# Reading an antibody interface on a DUF1918 protein

The starting design is an antibody Fv set against the strands and neighbouring loops of a DUF1918 domain-containing protein. All structures and binding effects here come from computation, not measurement.

Target: MRATVGDQLVQHGRVVGQHDKVGEIVEILGQEGHPPYRVRFEDGHEGLCSPGPDTEIRHKDTAR

Starting design: VH: QVQLKQSGPGLVQPGGSLSITCTVSGFSLTGSEIHWVRQSPGKGLEWLGVIGSTGATLYNTPFTSRLSINKDNSKSQVFFKMNSLQSNDTAIYYCARNNILGGLYLDYWGQGTLVTVSA VL: DIQMTQSPVILSVSPGERVSFSCRASQSISDRVHWYQQRTNGSPRLLIKYATELVSGIPSRFSGSGSGTDFTLSINSVESEDIADYYCQQSYRTRRTFGAGTKLELK

The two are predicted to dock like this:
């Protein structure tokens, strides 16, 4: 998993009907774009994240 | 009320290990990040690492090989372990809270744990 | 790493004097600076967040200013209870760094 600052971290819902959780990557803390990341979520909080391989990275030029 | 309470002082022999438990009350570890900072006459305040609300960790680069931070959310406890201590690791060790909705500052600190590494 | 340089090392003042503490970052860090007080045998206590925001419960004689690289903590009339060490800390990076501190003492 590789990202740059400004990319989106998308966690897909684990159950039917649960919507995706989206955050903006504001800091890359691993080498060469790898996790962990600092992520800002829509409610304004920021948190340290080490997402799994089933988490999607959306580059900012394809952001929703 | 928000409180961080640390386990008591330690005497460690060179090459030994340090374990400190930070027990929190008045808030949930699932809504906070817990940072570890030490203070010594030689280096002042030095940031060691953080455990995030989800359990993700980041360690300061010099400590990545010998530092481990874990937590148990249900017990409201954060566990700090450092290996291979030497005399320059003698310091007061603090845990400190960052409430993830409050911002990026450390608003509450533990009382500190004096750790002495004997020669 | 972002270095935080505090000056002077020691401030010696009489009660009632105005004092200023300087903190300079090695790169621009916006307003991502916080100020802490530490009294003898005490833990750090947050005074100012985000360079200028006074924390609830902190006396109004404390103020902060600055942005980018140069930051200042001020006490407009020093009281005896203000005798302590003062530290700035950056939060621009997840890997925090602190200044070396400034000791405030009475003449």

H: and L: mark the binder's heavy and light chains, each numbered sequentially. Unprefixed residues belong to the target.

H:Glu33 hydrogen-bonds to the Leu48 backbone, while H:Ala56, H:Leu58 and H:Ile100 rest against Leu48, Leu29 and His45, respectively. L:Tyr92 makes a backbone hydrogen bond to Arg38, and L:Thr94 bonds to Glu27 and touches Leu29. L:Arg32 and L:Arg96 lie near like charges, Arg40 and Arg38.

Each candidate is compared with the working design, the best so far, and replaces it only by improving on it.

## Candidate 1

Q: How would predicted binding shift with threonine in place of L:Ser91?

A: It would probably not shift. Both residues only graze Arg38 from CDR-L3, so the extra methyl seems to add little.

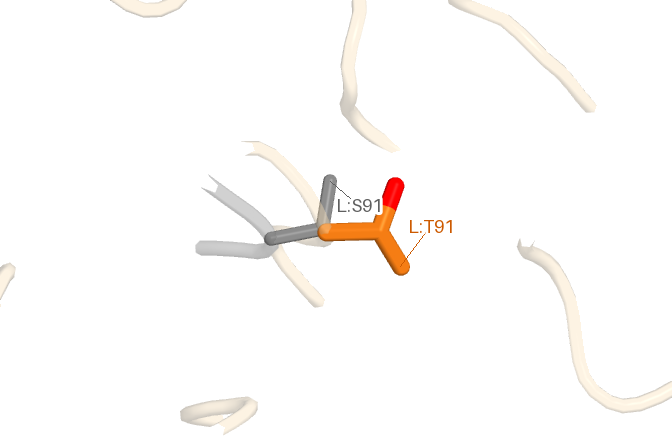
Threonine in place of L:Ser91, with old side chains gray, new ones orange and target residues blue, though none is near enough to appear here. Each close-up shows one of several predicted models, with close polar atoms joined by dashes; the discussion ignores those that don't recur across predictions.

## Candidate 2

Q: Would arginine in place of H:Gly102 give a better predicted binder?

A: Yes, and it enters the working design. Neither residue at this CDR-H3 position holds a steady target contact, so contacts leave the gain unexplained.

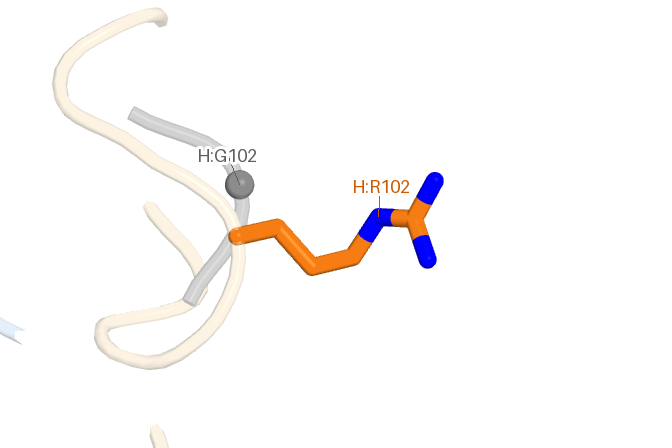
Arginine in place of H:Gly102, with no target residue in range.

## Candidate 3

Q: Are phenylalanine in place of H:Ala56 and lysine in place of L:Arg93 together enhancing, neutral or detrimental for predicted affinity?

A: Strongly detrimental, and no reliable binding arrangement emerges. The CDR-H2 alanine fitted against Leu48 and Cys49, while L:Arg93 in CDR-L3 only brushed Glu27. The ring may lack room, though neither mutation is tested alone.

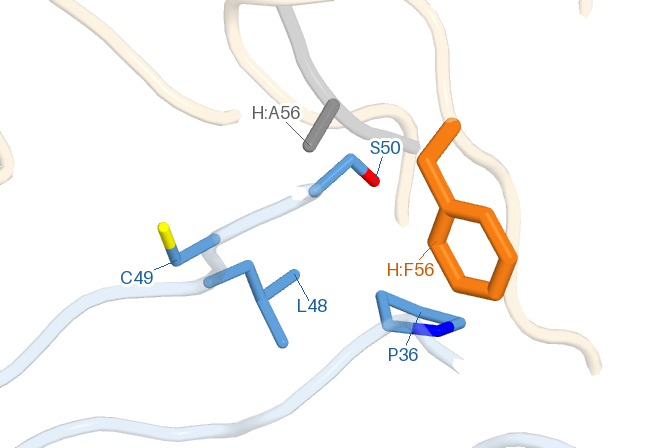
Phenylalanine in place of H:Ala56, beside Pro36, Leu48, Cys49 and Ser50.

## Candidate 4

Q: Up, down or flat: where does predicted binding go with lysine in place of H:Thr57?

A: Flat. Either CDR-H2 side chain skims Pro36 and Leu48, and the new charge finds no partner.

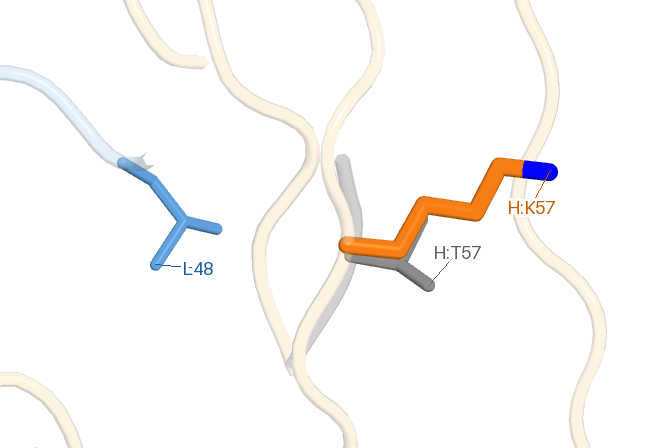
Lysine in place of H:Thr57, near Leu48.

## Candidate 5

Q: How would modelled binding respond to isoleucine in place of H:Glu33 and glutamine in place of H:Leu101?

A: It would likely weaken sharply, and the antibody cannot be confidently placed. In the working design, the CDR-H1 glutamate pairs with Arg38 and bonds to the Leu48 backbone, neither of which an isoleucine side chain can do. The CDR-H3 leucine's packing on His45 may matter too.

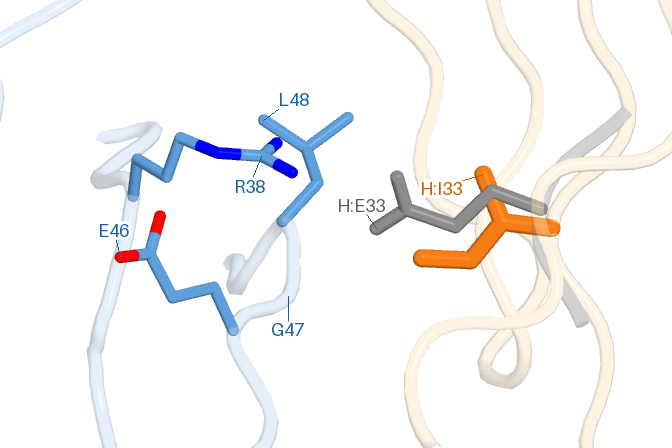
Isoleucine in place of H:Glu33, overlaid on the earlier pose beside Arg38, Glu46, Gly47 and Leu48.

## Candidate 6

Q: Would aspartate in place of H:Thr54 and arginine in place of H:Leu101 make a better predicted binder?

A: Yes, and both are kept. In CDR-H2, a glancing touch on Leu48 gives way to a hydrogen bond with the Ser50 backbone. H:Arg101 packs on His45 as leucine did, but also hydrogen-bonds to it and forms a salt bridge with Asp43. L:Arg32 gains a salt bridge with Glu46. Positive charge appears to suit this acidic stretch, although the credit cannot be divided.

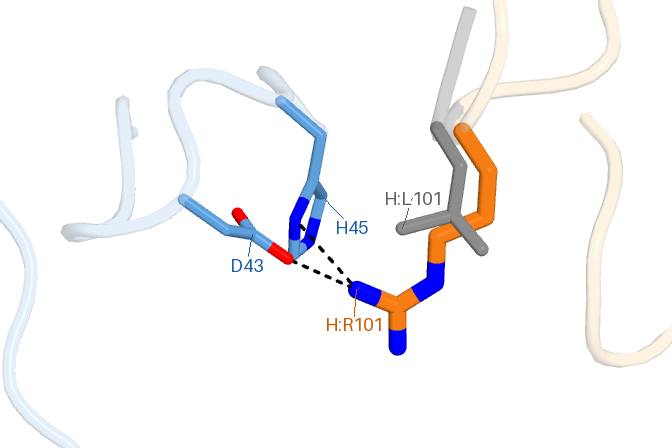
Arginine in place of H:Leu101, with Asp43 and His45.

## Candidate 7

Q: Is isoleucine in place of L:Val55 enhancing, neutral or detrimental for computed affinity?

A: Neutral. This CDR-L2 position has no lasting target contact either way. The H:Arg101 hydrogen bond to His45 disappears, apparently at little cost.

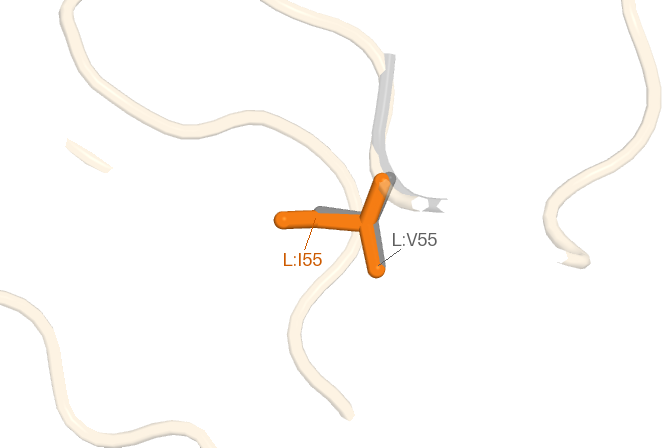
Isoleucine in place of L:Val55, with no target residue in range.

## Candidate 8

Q: Does predicted binding go up, down or stay flat with tyrosine in place of H:Leu104 and isoleucine in place of L:Arg93?

A: Down. Leucine in CDR-H3 lay against Glu46, and tyrosine adds a hydrogen bond there and packing on Arg38. Position L:93 still just grazes Glu27. However, the L:Arg32–Glu46 bridge and the H:Arg101–His45 bond vanish, so the ring may disturb its neighbours.

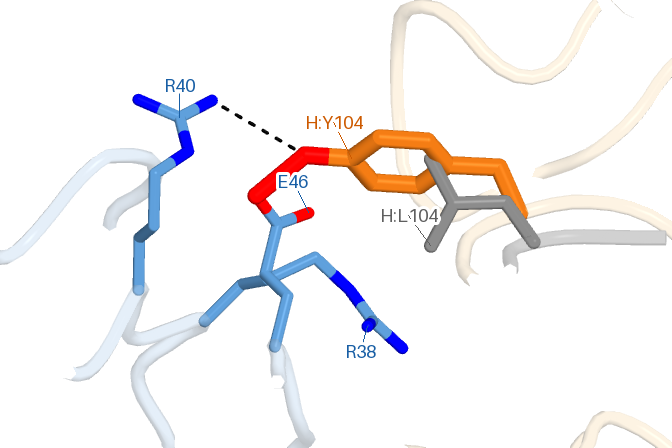
Tyrosine in place of H:Leu104, among Arg38, Arg40 and Glu46.

## Candidate 9

Q: How would predicted binding change with leucine in place of H:Glu33 and glutamate in place of L:Arg96?

A: It would likely weaken greatly, leaving no dependable pose. Reversing the CDR-L3 charge near Arg38 could relieve repulsion, but leucine cannot keep the hydrogen bond to the Leu48 backbone. Both collapses involving H:Glu33 suggest it is an anchor, though each includes another mutation.

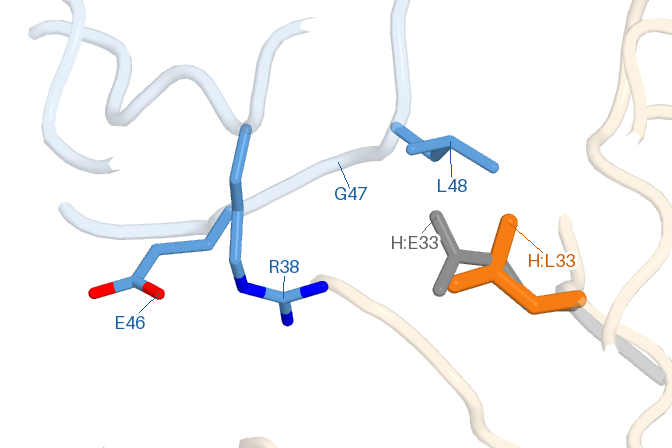
Leucine in place of H:Glu33, overlaid on the earlier pose beside Arg38, Glu46, Gly47 and Leu48.

## Candidate 10

Q: Would proline in place of H:Thr57 yield a better predicted binder?

A: No, a worse one. Its faint contacts with Pro36 and Leu48 persist, but neighbouring H:Ala56 loses its packing on Cys49 and Ser50. Since lysine is tolerated here, proline's backbone constraint is the likely trouble.

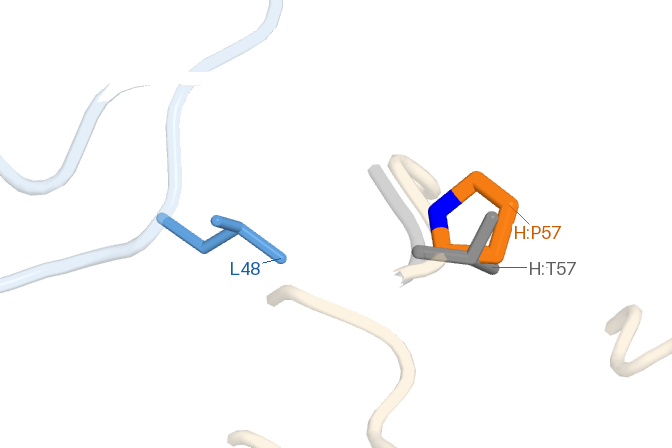
Proline in place of H:Thr57, near Leu48.

## Candidate 11

Q: Are tyrosine in place of H:Ala56 and asparagine in place of H:Ile100 enhancing, neutral or detrimental for modelled affinity?

A: Severely detrimental, with no trustworthy pose. Alanine nestled against Leu48, Cys49 and Ser50, and the CDR-H3 isoleucine against His45. A second setback with a ring at H:56 suggests crowding, though asparagine may contribute.

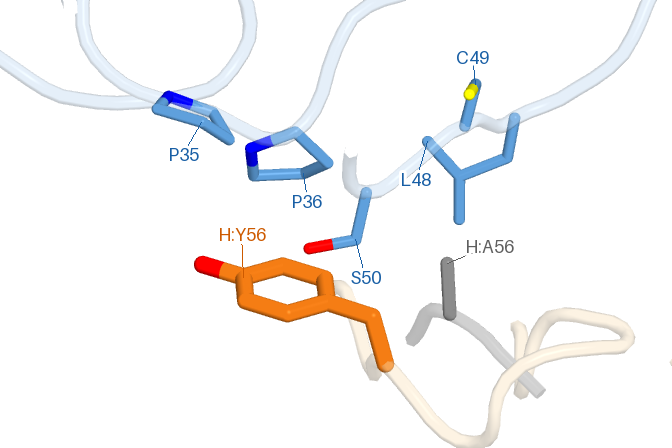
Tyrosine in place of H:Ala56, beside Pro35, Pro36, Leu48, Cys49 and Ser50.

## Candidate 12

Q: Is computed binding up, down or flat with lysine in place of H:Leu104 and tryptophan in place of L:Thr94?

A: Far down. Lysine stays against Glu46 and bonds to its backbone. In CDR-L3, tryptophan spreads over Leu29, Arg38, Glu46, Gly47 and Leu48 but gives up both hydrogen bonds to Glu27. H:Glu33 and H:Asp54 also lose their bonds to the target backbone. New contacts from H:Leu58 and L:Arg95 apparently cannot compensate.

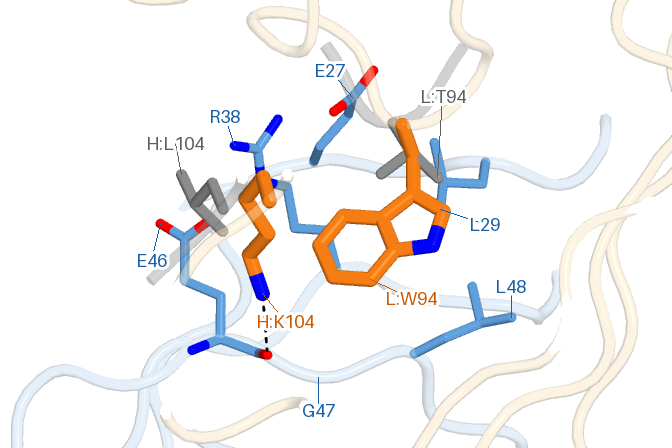
Tryptophan in place of L:Thr94 and lysine in place of H:Leu104, with Glu27, Leu29, Arg38, Glu46, Gly47 and Leu48.

## Candidate 13

Q: How would predicted binding shift with threonine in place of H:Ala56 and proline in place of H:Ile100?

A: It would probably strengthen, and both join the working design. Threonine keeps the packing on Leu48 and Ser50, trades Cys49 for Pro36, and makes two hydrogen bonds to Ser50, one to its backbone. Proline only skims His45 and Glu46, where isoleucine pressed on His45. The contacts point toward the compact hydroxyl side chain, but proline could help by stiffening CDR-H3.

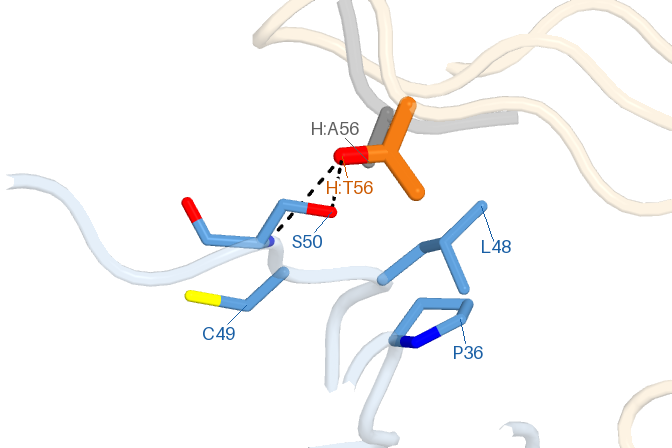
Threonine in place of H:Ala56, with Pro36, Leu48, Cys49 and Ser50.

## Candidate 14

Q: Would phenylalanine in place of H:Leu104 give a better modelled binder?

A: No, a worse one. Leucine now hardly reaches Glu46, whereas phenylalanine packs against it. The H:Arg101–His45 bond goes, but that loss seemed harmless in candidate 7, so contacts explain little. Together with tyrosine, this suggests rings fit poorly here.

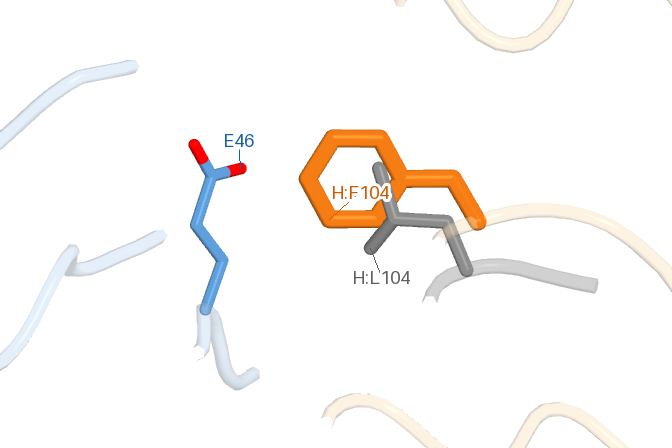
Phenylalanine in place of H:Leu104, beside Glu46.

## Candidate 15

Q: Are isoleucine in place of H:Thr56 and glutamate in place of L:Thr94 enhancing, neutral or detrimental for predicted affinity?

A: Strongly detrimental. Isoleucine keeps the packing and adds Cys49, but both hydrogen bonds to Ser50 go, as does that of H:Asp54. Glutamate gains a salt bridge with Arg38 and keeps the Leu29 contact, yet retains only the backbone bond to Glu27, which L:Arg93 now leans on. Losing either hydroxyl could be responsible.

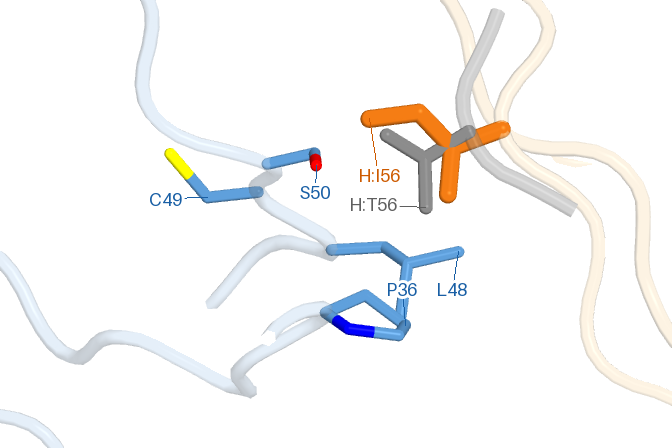
Isoleucine in place of H:Thr56, with Pro36, Leu48, Cys49 and Ser50.

## Candidate 16

Q: Up, down or flat: what does arginine in place of H:Leu104 do to predicted binding?

A: Flat. Arginine turns a slight touch on Glu46 into a salt bridge, while L:Arg32 loses its own. It likewise takes over the unfavorable proximity to Arg38. H:Val50 gains packing on Leu48 and H:Asp54 loses its Ser50 bond, so the exchanges seem to cancel.

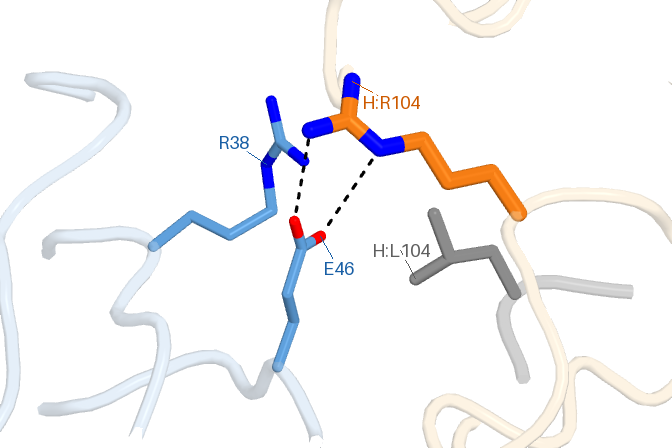
Arginine in place of H:Leu104, with Arg38 and Glu46.

## What this target wants

The best design is candidate 13, carrying H:Asp54, H:Thr56, H:Pro100, H:Arg101 and H:Arg102. It is predicted to bind far better than the start, with moderate confidence in the modelled interface.

Final design: VH: QVQLKQSGPGLVQPGGSLSITCTVSGFSLTGSEIHWVRQSPGKGLEWLGVIGSDGTTLYNTPFTSRLSINKDNSKSQVFFKMNSLQSNDTAIYYCARNNPRRGLYLDYWGQGTLVTVSA VL: DIQMTQSPVILSVSPGERVSFSCRASQSISDRVHWYQQRTNGSPRLLIKYATELVSGIPSRFSGSGSGTDFTLSINSVESEDIADYYCQQSYRTRRTFGAGTKLELK

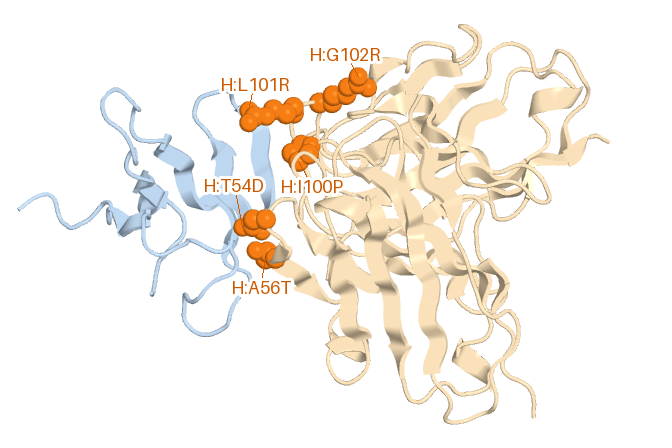
The final complex, with the target pale blue, the binder pale orange and the changed side chains as orange spheres.

The predictions favor well-placed polar groups: glutamate at H:33 for the Leu48 backbone, aspartate at H:54 and a small hydroxyl side chain at H:56 for Ser50, and threonine at L:94 for Glu27. Arginines at H:101 and L:32 answer Asp43 and Glu46, while H:Leu58 covers Leu29 and L:Tyr92 holds Arg38 through a backbone bond. Arginine at H:102 is favored for reasons the contacts do not reveal.

The predictions disfavor proline at H:57 and phenylalanine at H:104. On the weaker evidence of paired mutations, they also discourage hydrophobic residues at H:33, rings or isoleucine at H:56, tyrosine at H:104, and tryptophan or glutamate at L:94. Preserving the hydrogen-bond network appears to matter more than adding bulk.